Target, a bacterial lipoyl-binding domain-containing protein (possibly a single domain of it): MVPGNVWKVLVKPGDKVKAGDTLFILEVMKTEVPHAAEADGTVKAVHITEGQEGVDAGALAVEIE

Starting binder, an antibody Fv: VH: EVQLVQSGAEVKKPGSSVKVSCKASGYTFRKYTISWVRQAPGQGLEWMGEIIPNTGRTYYAQKFQGRVTITADESTSTAYMELSSLRSEDTAVYYCARADLDTGNYLAYWGQGTLVTVSS VL: NFMLTQPHSVSESPGKTVTISCTRSSGSIESNTVQWYQQRPGSAPTTVIYRDDERASGVPDRFSGSIDSSSNSASLTISGLKTEDEADYYCQSKKFKSQYVVFGGGTKLTVL

Modelled complex:
């Protein structure tokens, strides 16, 4: 489990997304790592903010319904 | 194909403002960061700031804070950079560039550039 | 804040190898990834290297990037130089948590 810093958040509640769409980017050990939707859906909530530190990889960052 | 097409060259007087447009096509505009980079004649690249079109979040280089405003219009897939209180030192080619989010956040796609000349 | 310092110009003959340095003034070069851009006269920049050492799509494998922590620098190495490689080259990195992008001053490569 490697925590990361929130570099950018690209979505907001209500957005329709497809599998593979980048939702946010973490900075992990200097590397910018995109995090994509695993399935099609609609963004229900966003629980991270740009500049937030130490986000756990297992944490619920973006809820898709 | 990703394309960024910028507005045409402008000649401005000191003290005025300029607004450069950057029309995007070939991708989902709201999902990618747009940066603005300028280059004075014979000089290097200078980052001015960026916008995340979907959220409206902006970041500006300290040098331009208070003089630059970056906006985006999702309905026309167009980003704008407005620079106020122009001086002769602001004469430059202004580029817009889009991030590549699949392999990181580097500036993968660039517009053709817009020459802004500030002279009396 | 930090600066990225590049030599103003470098030159070398076709077929040879050139290395362009990019030295970070404060903080570690390893703290953030380094990108390299190529700009031919009259054209917009194009990416050649990202994430220190990864080639952008379509970039020949004679272009390579590296990091040297002991000199606090990044390097772009171009082997088998061709006349088409004549261009300006810029390194780029970012500042911690400020979202601020920093470019090097640029290096003019002449292929003689």
């Amino acid at each position: 489990m490697v925590p990361g810093n929130v570099w950018k958040v690209l979505v907001k509640p209500g957005d329709k997304v497809k599998a593979g769409d980048t939702l946010f980017i973490l900075e992990v050990m200097k590397t910018e790592v995109p995090h994509a939707a695993e399935a099609d859906g609609t963004v229900k909530a966003v629980h991270i903010t740009e500049g937030q530190e130490g986000v756990d990889a297992g944490a619920l960052a973006v809820e898709i319904e | 194909e990703v394309q960024l097409v910028q507005s045409g060259a402008e000649v401005k007087k000191p003290g005025s403002s300029v607004k450069v447009s950057c029309k995007a096509s070939g991708y989902t505009f709201r999902k990618y960061t747009i940066s603005w980079v300028r280059q004075a004649p014979g000089q290097g690249l200078e980052w001015m700031g960026e916008i995340i079109p979907n959220t409206g979040r902006t970041y500006y280089a300290q040098k331009f804070q208070g003089r630059v405003t970056i906006t985006a219009d999702e309905s026309t897939s167009t980003a704008y950079m407005e620079l106020s209180s122009l001086r002769s030192e602001d004469t430059a080619v202004y580029y817009c560039a889009r991030a590549d989010l699949d392999t990181g956040n580097y500036l993968a796609y660039w517009g053709q550039g817009t020459l802004v000349t500030v002279s009396s | 804040n930090f600066m990225l310092t590049q030599p103003h110009s470098v030159s070398e003959s076709p077929g040879k190898t050139v290395t362009i340095s990019c030295t970070r003034s404060s903080g570690s070069i390893e703290s953030n990834t380094v990108q390299w851009y190529q700009q031919r006269p009259g054209s917009a920049p194009t990416t050649v290297i990202y994430r220190d050492d990864e080639r952008a799509s379509g970039v020949p494998d004679r272009f390579s990037g590296s990091i040297d922590s002991s000199s606090n620098s990044a390097s772009l190495t171009i082997s088998g130089l061709k006349t088409e490689d004549e261009a300006d080259y810029y390194c780029q990195s970012k500042k911690f948590k400020s979202q601020y992008v920093v470019f090097g001053g640029g290096t003019k490569l002449t292929v003689l």

The target site has a nonpolar patch formed by Trp7, Leu10 and Ile25. It is also rich in charge, with basic Lys8, Lys12 and Lys30 and acidic Asp15, Asp21, Glu27, Glu32, Glu50 and Glu53. Numbering runs sequentially along each chain, without an antibody numbering scheme. All structures and binding outcomes here are computed, not measured.

## Heavy-chain R30E, K31R and N105A

With heavy-chain R30E and K31R in CDR-H1 and N105A in CDR-H3, predicted affinity increases. Heavy-chain Arg31 keeps the lysine's salt bridge to target Asp21, and also reaches target Val11 and hydrogen-bonds to the Lys16 backbone. Position 30 gives up only marginal contacts, while position 105 trades packing on target Trp7 for a faint touch on Glu32.

Arginine's extra hydrogen-bond donors may help, but the three effects cannot be separated. All three replacements enter the parent sequence, the best design so far.

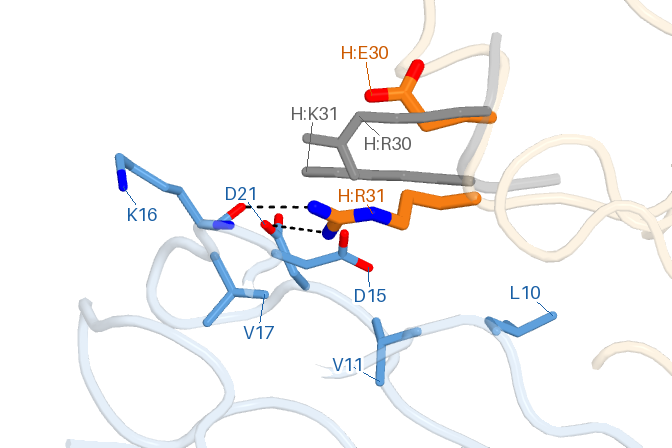
Heavy-chain K31R and R30E near target Val11, Asp15, Lys16 and Asp21, with old side chains gray, new ones orange and target residues blue. These views use one predicted model apiece and draw its polar contacts as dashes; the text follows the consensus of the predictions, so the two can differ.

## Heavy-chain G104I

The heavy-chain G104I mutant, in CDR-H3, is predicted to bind more weakly. Where glycine makes little contact, isoleucine packs against target Trp7, Lys8, Ile25 and Glu32. However, light-chain Arg51 loses its hydrogen bond to target Glu32, and light-chain Lys94 loses its salt bridge there. The added bulk seems to disturb more than it contributes, and glycine stays.

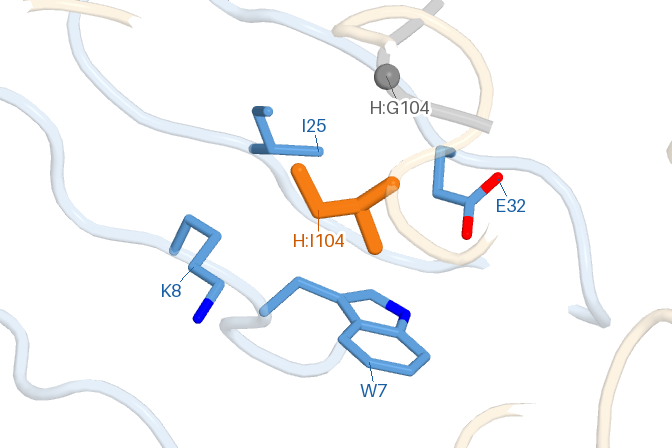
Heavy-chain G104I with target Trp7, Lys8, Ile25 and Glu32.

## Heavy-chain T33N

Predicted affinity decreases sharply with heavy-chain T33N in CDR-H1, which is dropped. The threonine only grazes target Lys8 and Leu10. The mutant cannot be placed reliably on the target, so contacts do not explain the loss.

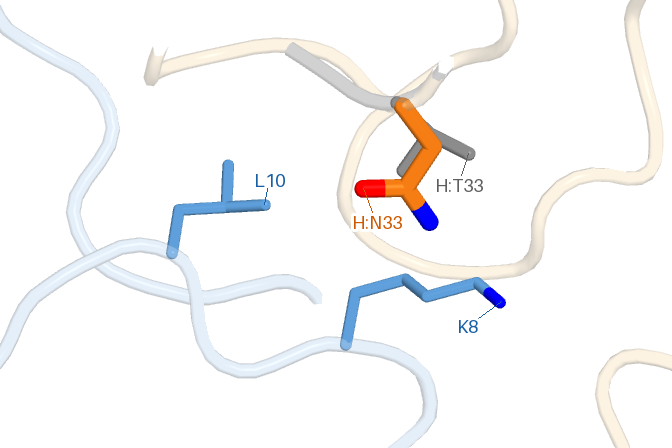
Heavy-chain T33N laid onto the parent's pose, beside target Lys8 and Leu10.

## Light-chain F96I

Light-chain F96I, in CDR-L3, makes the modelled interaction stronger and joins the parent sequence. Isoleucine retains the ring's packing against target Asn5, Trp7 and Glu27, but not Val6 or Gly51. Elsewhere, the heavy-chain Gly104 backbone gains a hydrogen bond to target Trp7 and light-chain Arg51 gains a salt bridge to target Glu32, while light-chain Lys97 loses its bridge to target Glu53. A smaller nonpolar side chain may let neighboring loops settle better.

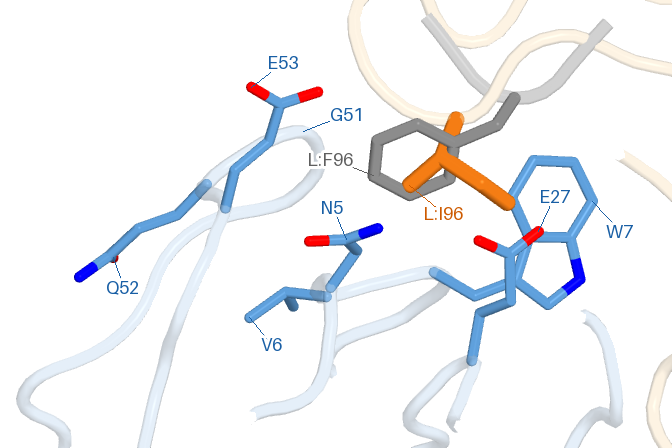
Light-chain F96I with target Asn5, Val6, Trp7, Glu27 and Gly51.

## Heavy-chain R31V

The modelled interaction gets much weaker with heavy-chain R31V in CDR-H1. Valine merely brushes target Leu10 and cannot supply arginine's salt bridge to target Asp21 or its hydrogen bond to the Lys16 backbone. This position appears to need reach and positive charge, so arginine is retained.

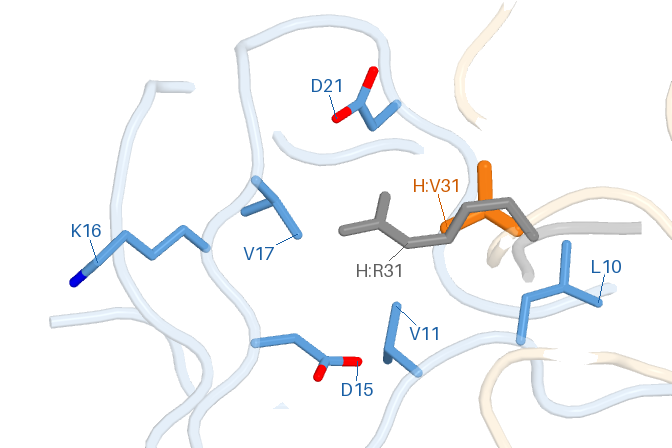
Heavy-chain R31V with target Leu10, Lys16 and Asp21.

## Heavy-chain D102S

Heavy-chain D102S, in CDR-H3, leaves predicted affinity about the same and is not adopted. Both aspartate and serine make only glancing contact with target Pro34, suggesting that this charge matters little.

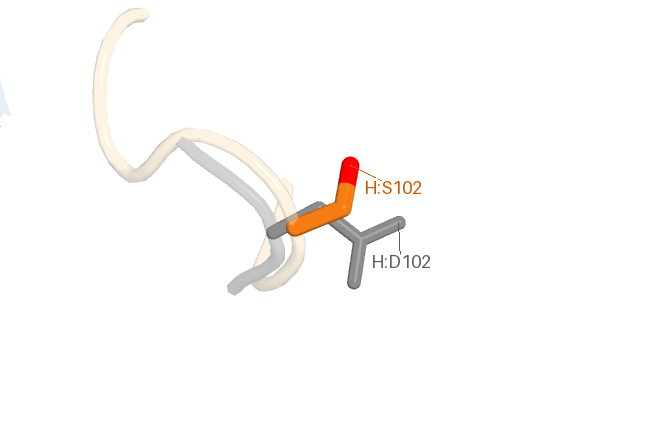
Heavy-chain D102S, with no target residue close enough to be drawn.

## Light-chain N32K and I96E

Combining light-chain N32K in CDR-L1 with I96E in CDR-L3 decreases predicted affinity greatly. At position 32, a hydrogen bond to target Glu27 becomes a salt bridge. At position 96, packing against target Asn5, Trp7 and Glu27 disappears. Glutamate probably suits this aromatic and acidic neighborhood poorly, although the pair does not isolate its effect. Neither replacement is kept.

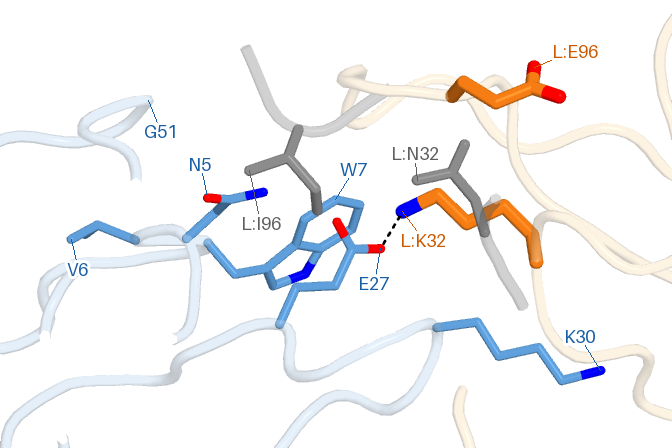
Light-chain N32K and I96E with target Asn5, Trp7, Glu27 and Lys30.

## Heavy-chain Y59R

With heavy-chain Y59R in CDR-H2, the antibody is predicted to bind more weakly. Tyrosine both lies against target Glu50 and hydrogen-bonds to it, whereas arginine hardly reaches it despite the complementary charge. Fit seems to matter more than charge here, and tyrosine remains.

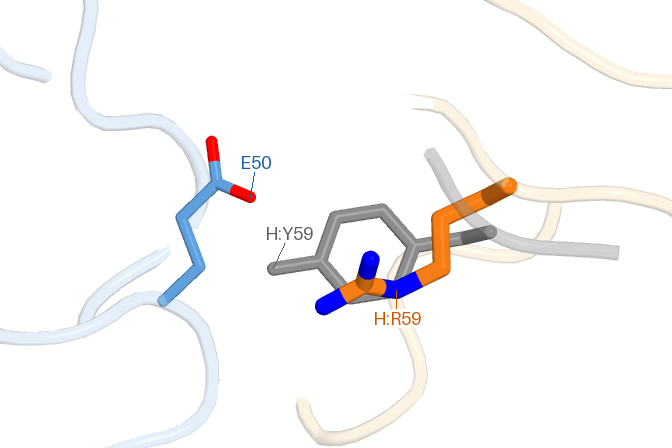
Heavy-chain Y59R beside target Glu50.

## Light-chain R51H

Light-chain R51H, in CDR-L2, weakens the modelled interaction and is set aside. Histidine still packs against target Thr31 and hydrogen-bonds to Glu32, but arginine's salt bridge and its bond to that residue's backbone are gone. A shorter, mostly neutral side chain is probably a poorer partner for this glutamate.

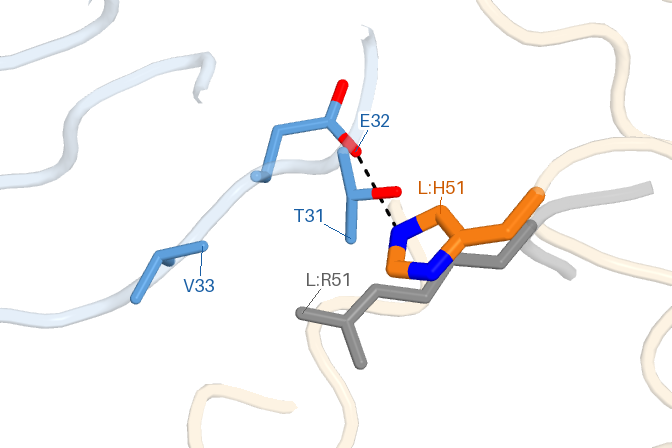
Light-chain R51H with target Thr31, Glu32 and Val33.

## Heavy-chain T33V and light-chain T33S

The mutant carrying heavy-chain T33V in CDR-H1 and light-chain T33S in CDR-L1 is predicted to bind more tightly, and becomes the parent sequence. Heavy-chain Val33 packs against target Lys8, which threonine only grazes. Light-chain Ser33 keeps the hydrogen bond to target Glu32 while shedding packing against Lys30 and Glu32. Valine preserves threonine's branched shape, unlike the earlier asparagine, which may matter, but either replacement could account for the gain.

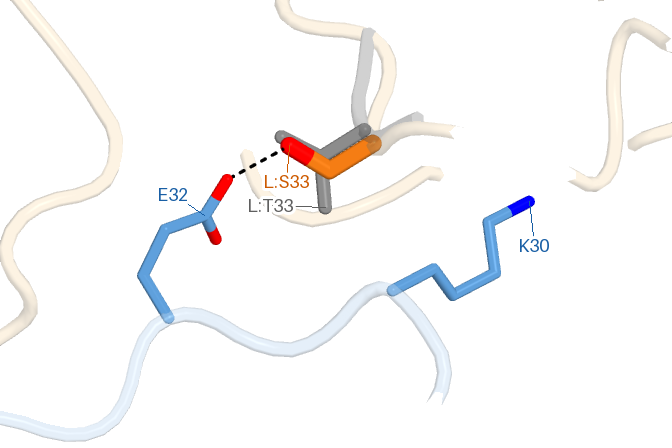
Light-chain T33S with target Lys30 and Glu32.

## Light-chain N32Y

Predicted affinity decreases with light-chain N32Y in CDR-L1. Asparagine's hydrogen bond to target Glu27 is lost, and tyrosine only skims target Glu27 and Lys30. The large ring apparently cannot place its hydroxyl where the amide sits, so asparagine stays.

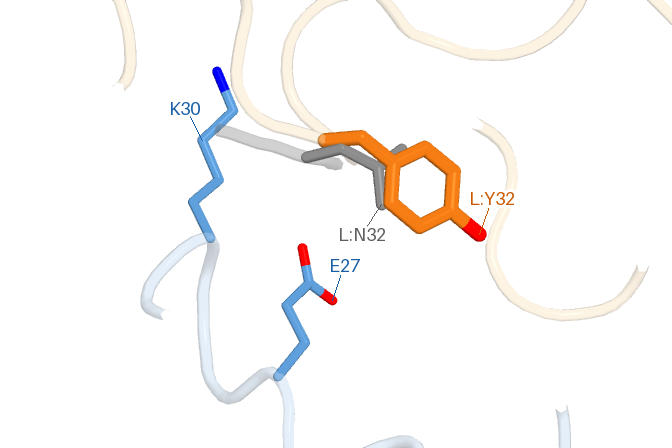
Light-chain N32Y with target Glu27 and Lys30.

## Heavy-chain N54G and R57T

Together, heavy-chain N54G and R57T in CDR-H2 make the modelled interaction weaker. Glycine keeps a backbone hydrogen bond to target Lys12 but lacks asparagine's side-chain bonds to target Lys12, Asp15 and the Leu10 backbone. Threonine loses arginine's salt bridge to target Glu50 and its bond to the Val9 backbone. Either shortened side chain could be responsible, and neither is carried forward.

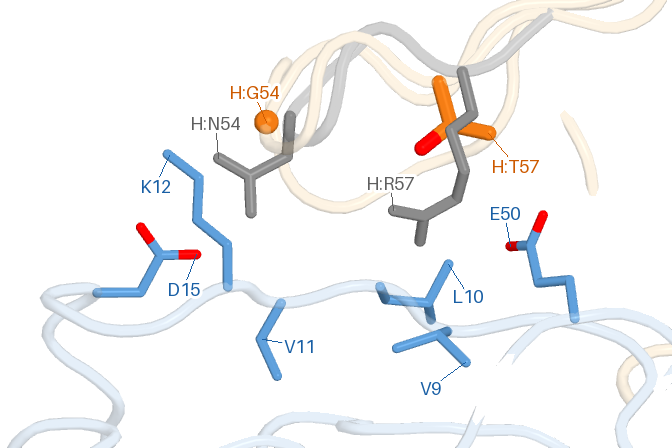
Heavy-chain N54G and R57T with target Val9, Leu10, Lys12, Asp15 and Glu50.

## Light-chain K94F

The light-chain K94F mutant, in CDR-L3, is predicted to bind far more weakly. Phenylalanine still contacts target Trp7 but loses lysine's packing and salt bridge with target Glu32. Hydrogen bonds from light-chain Asn32 and Arg51 also vanish, suggesting that the lysine supports a wider polar network. The parent sequence is unchanged.

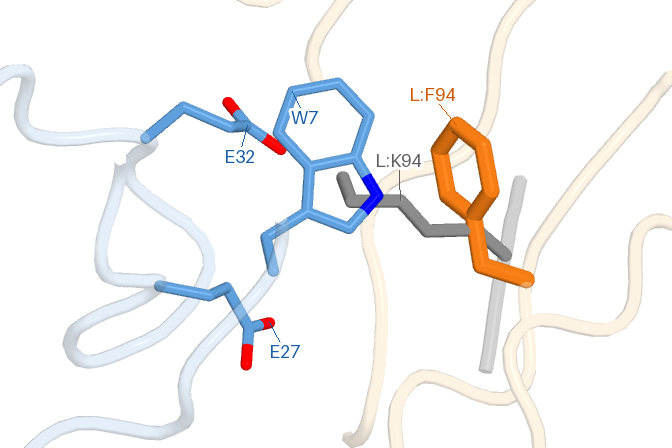
Light-chain K94F with target Trp7, Glu27 and Glu32.

## Heavy-chain A99L

Heavy-chain A99L, in CDR-H3, increases predicted affinity and is kept. Alanine has no consistent target contact, while leucine just reaches target Trp7, Lys8 and Ile25. It may fill spare room or steady the loop, but such faint contacts do not establish a cause.

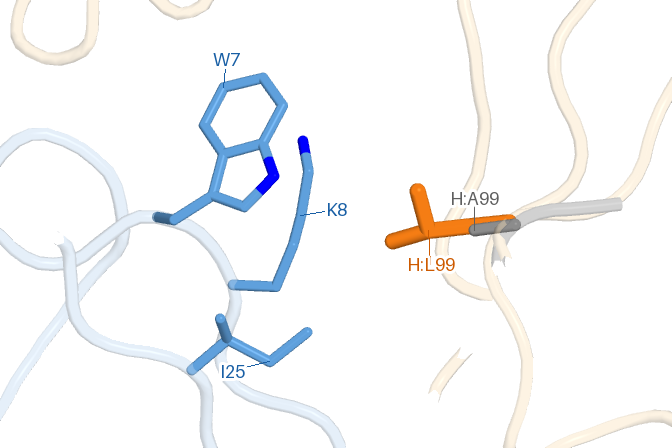
Heavy-chain A99L with target Trp7, Lys8 and Ile25.

## Heavy-chain L101V

The modelled interaction is essentially unchanged by heavy-chain L101V in CDR-H3. Valine preserves leucine's packing against target Leu10 and adds Thr22. Either aliphatic residue appears adequate, and the parent sequence keeps leucine.

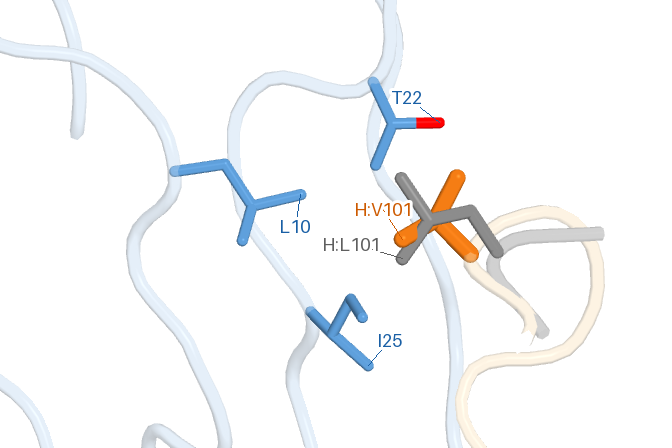
Heavy-chain L101V with target Leu10, Thr22 and Ile25.

## The resulting design

The best design carries heavy-chain R30E, K31R, T33V, A99L and N105A with light-chain T33S and F96I. Its interface is confidently modelled, and it is predicted to bind far more tightly than the starting antibody.

Its sequence: VH: EVQLVQSGAEVKKPGSSVKVSCKASGYTFERYVISWVRQAPGQGLEWMGEIIPNTGRTYYAQKFQGRVTITADESTSTAYMELSSLRSEDTAVYYCARLDLDTGAYLAYWGQGTLVTVSS VL: NFMLTQPHSVSESPGKTVTISCTRSSGSIESNSVQWYQQRPGSAPTTVIYRDDERASGVPDRFSGSIDSSSNSASLTISGLKTEDEADYYCQSKKIKSQYVVFGGGTKLTVL

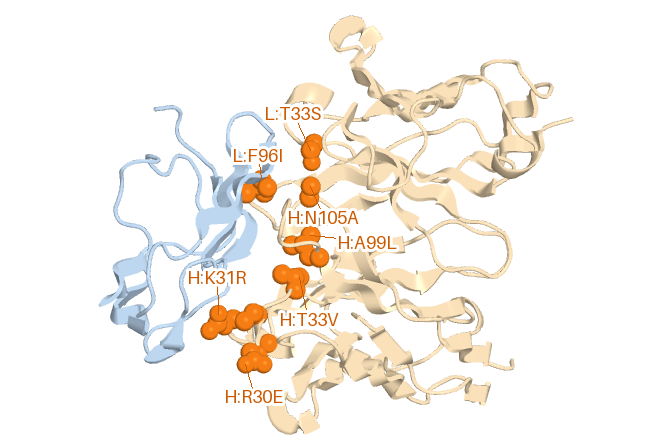
The whole final complex, with the target pale blue, the binder pale orange and side chains that differ from the start as orange spheres.

## What the target wants

The predictions favor long, positive side chains facing the target's acids: heavy-chain Arg31 at Asp21, and light-chain Arg51 and Lys94 at Glu32. They also favor well-placed hydrogen bonds, from light-chain Asn32 to target Glu27 and from heavy-chain Tyr59 to target Glu50. Heavy-chain Asn54 and Arg57 look worth preserving, though they are tested only together. Heavy-chain Glu50 and light-chain Asp52 pair with target Lys8 and Lys30, respectively, but are never varied.

Around target Trp7 and Leu10, the models prefer moderate aliphatic side chains: isoleucine at light-chain 96, leucine at heavy-chain 99, leucine or valine at heavy-chain 101, and possibly valine at heavy-chain 33.

They disfavor bulk at heavy-chain 104, tyrosine at light-chain 32, asparagine at heavy-chain 33, arginine at heavy-chain 59 and probably an acid at light-chain 96. Extra packing or a complementary charge is not expected to help when it costs the established bonds to target Glu32 or Glu50.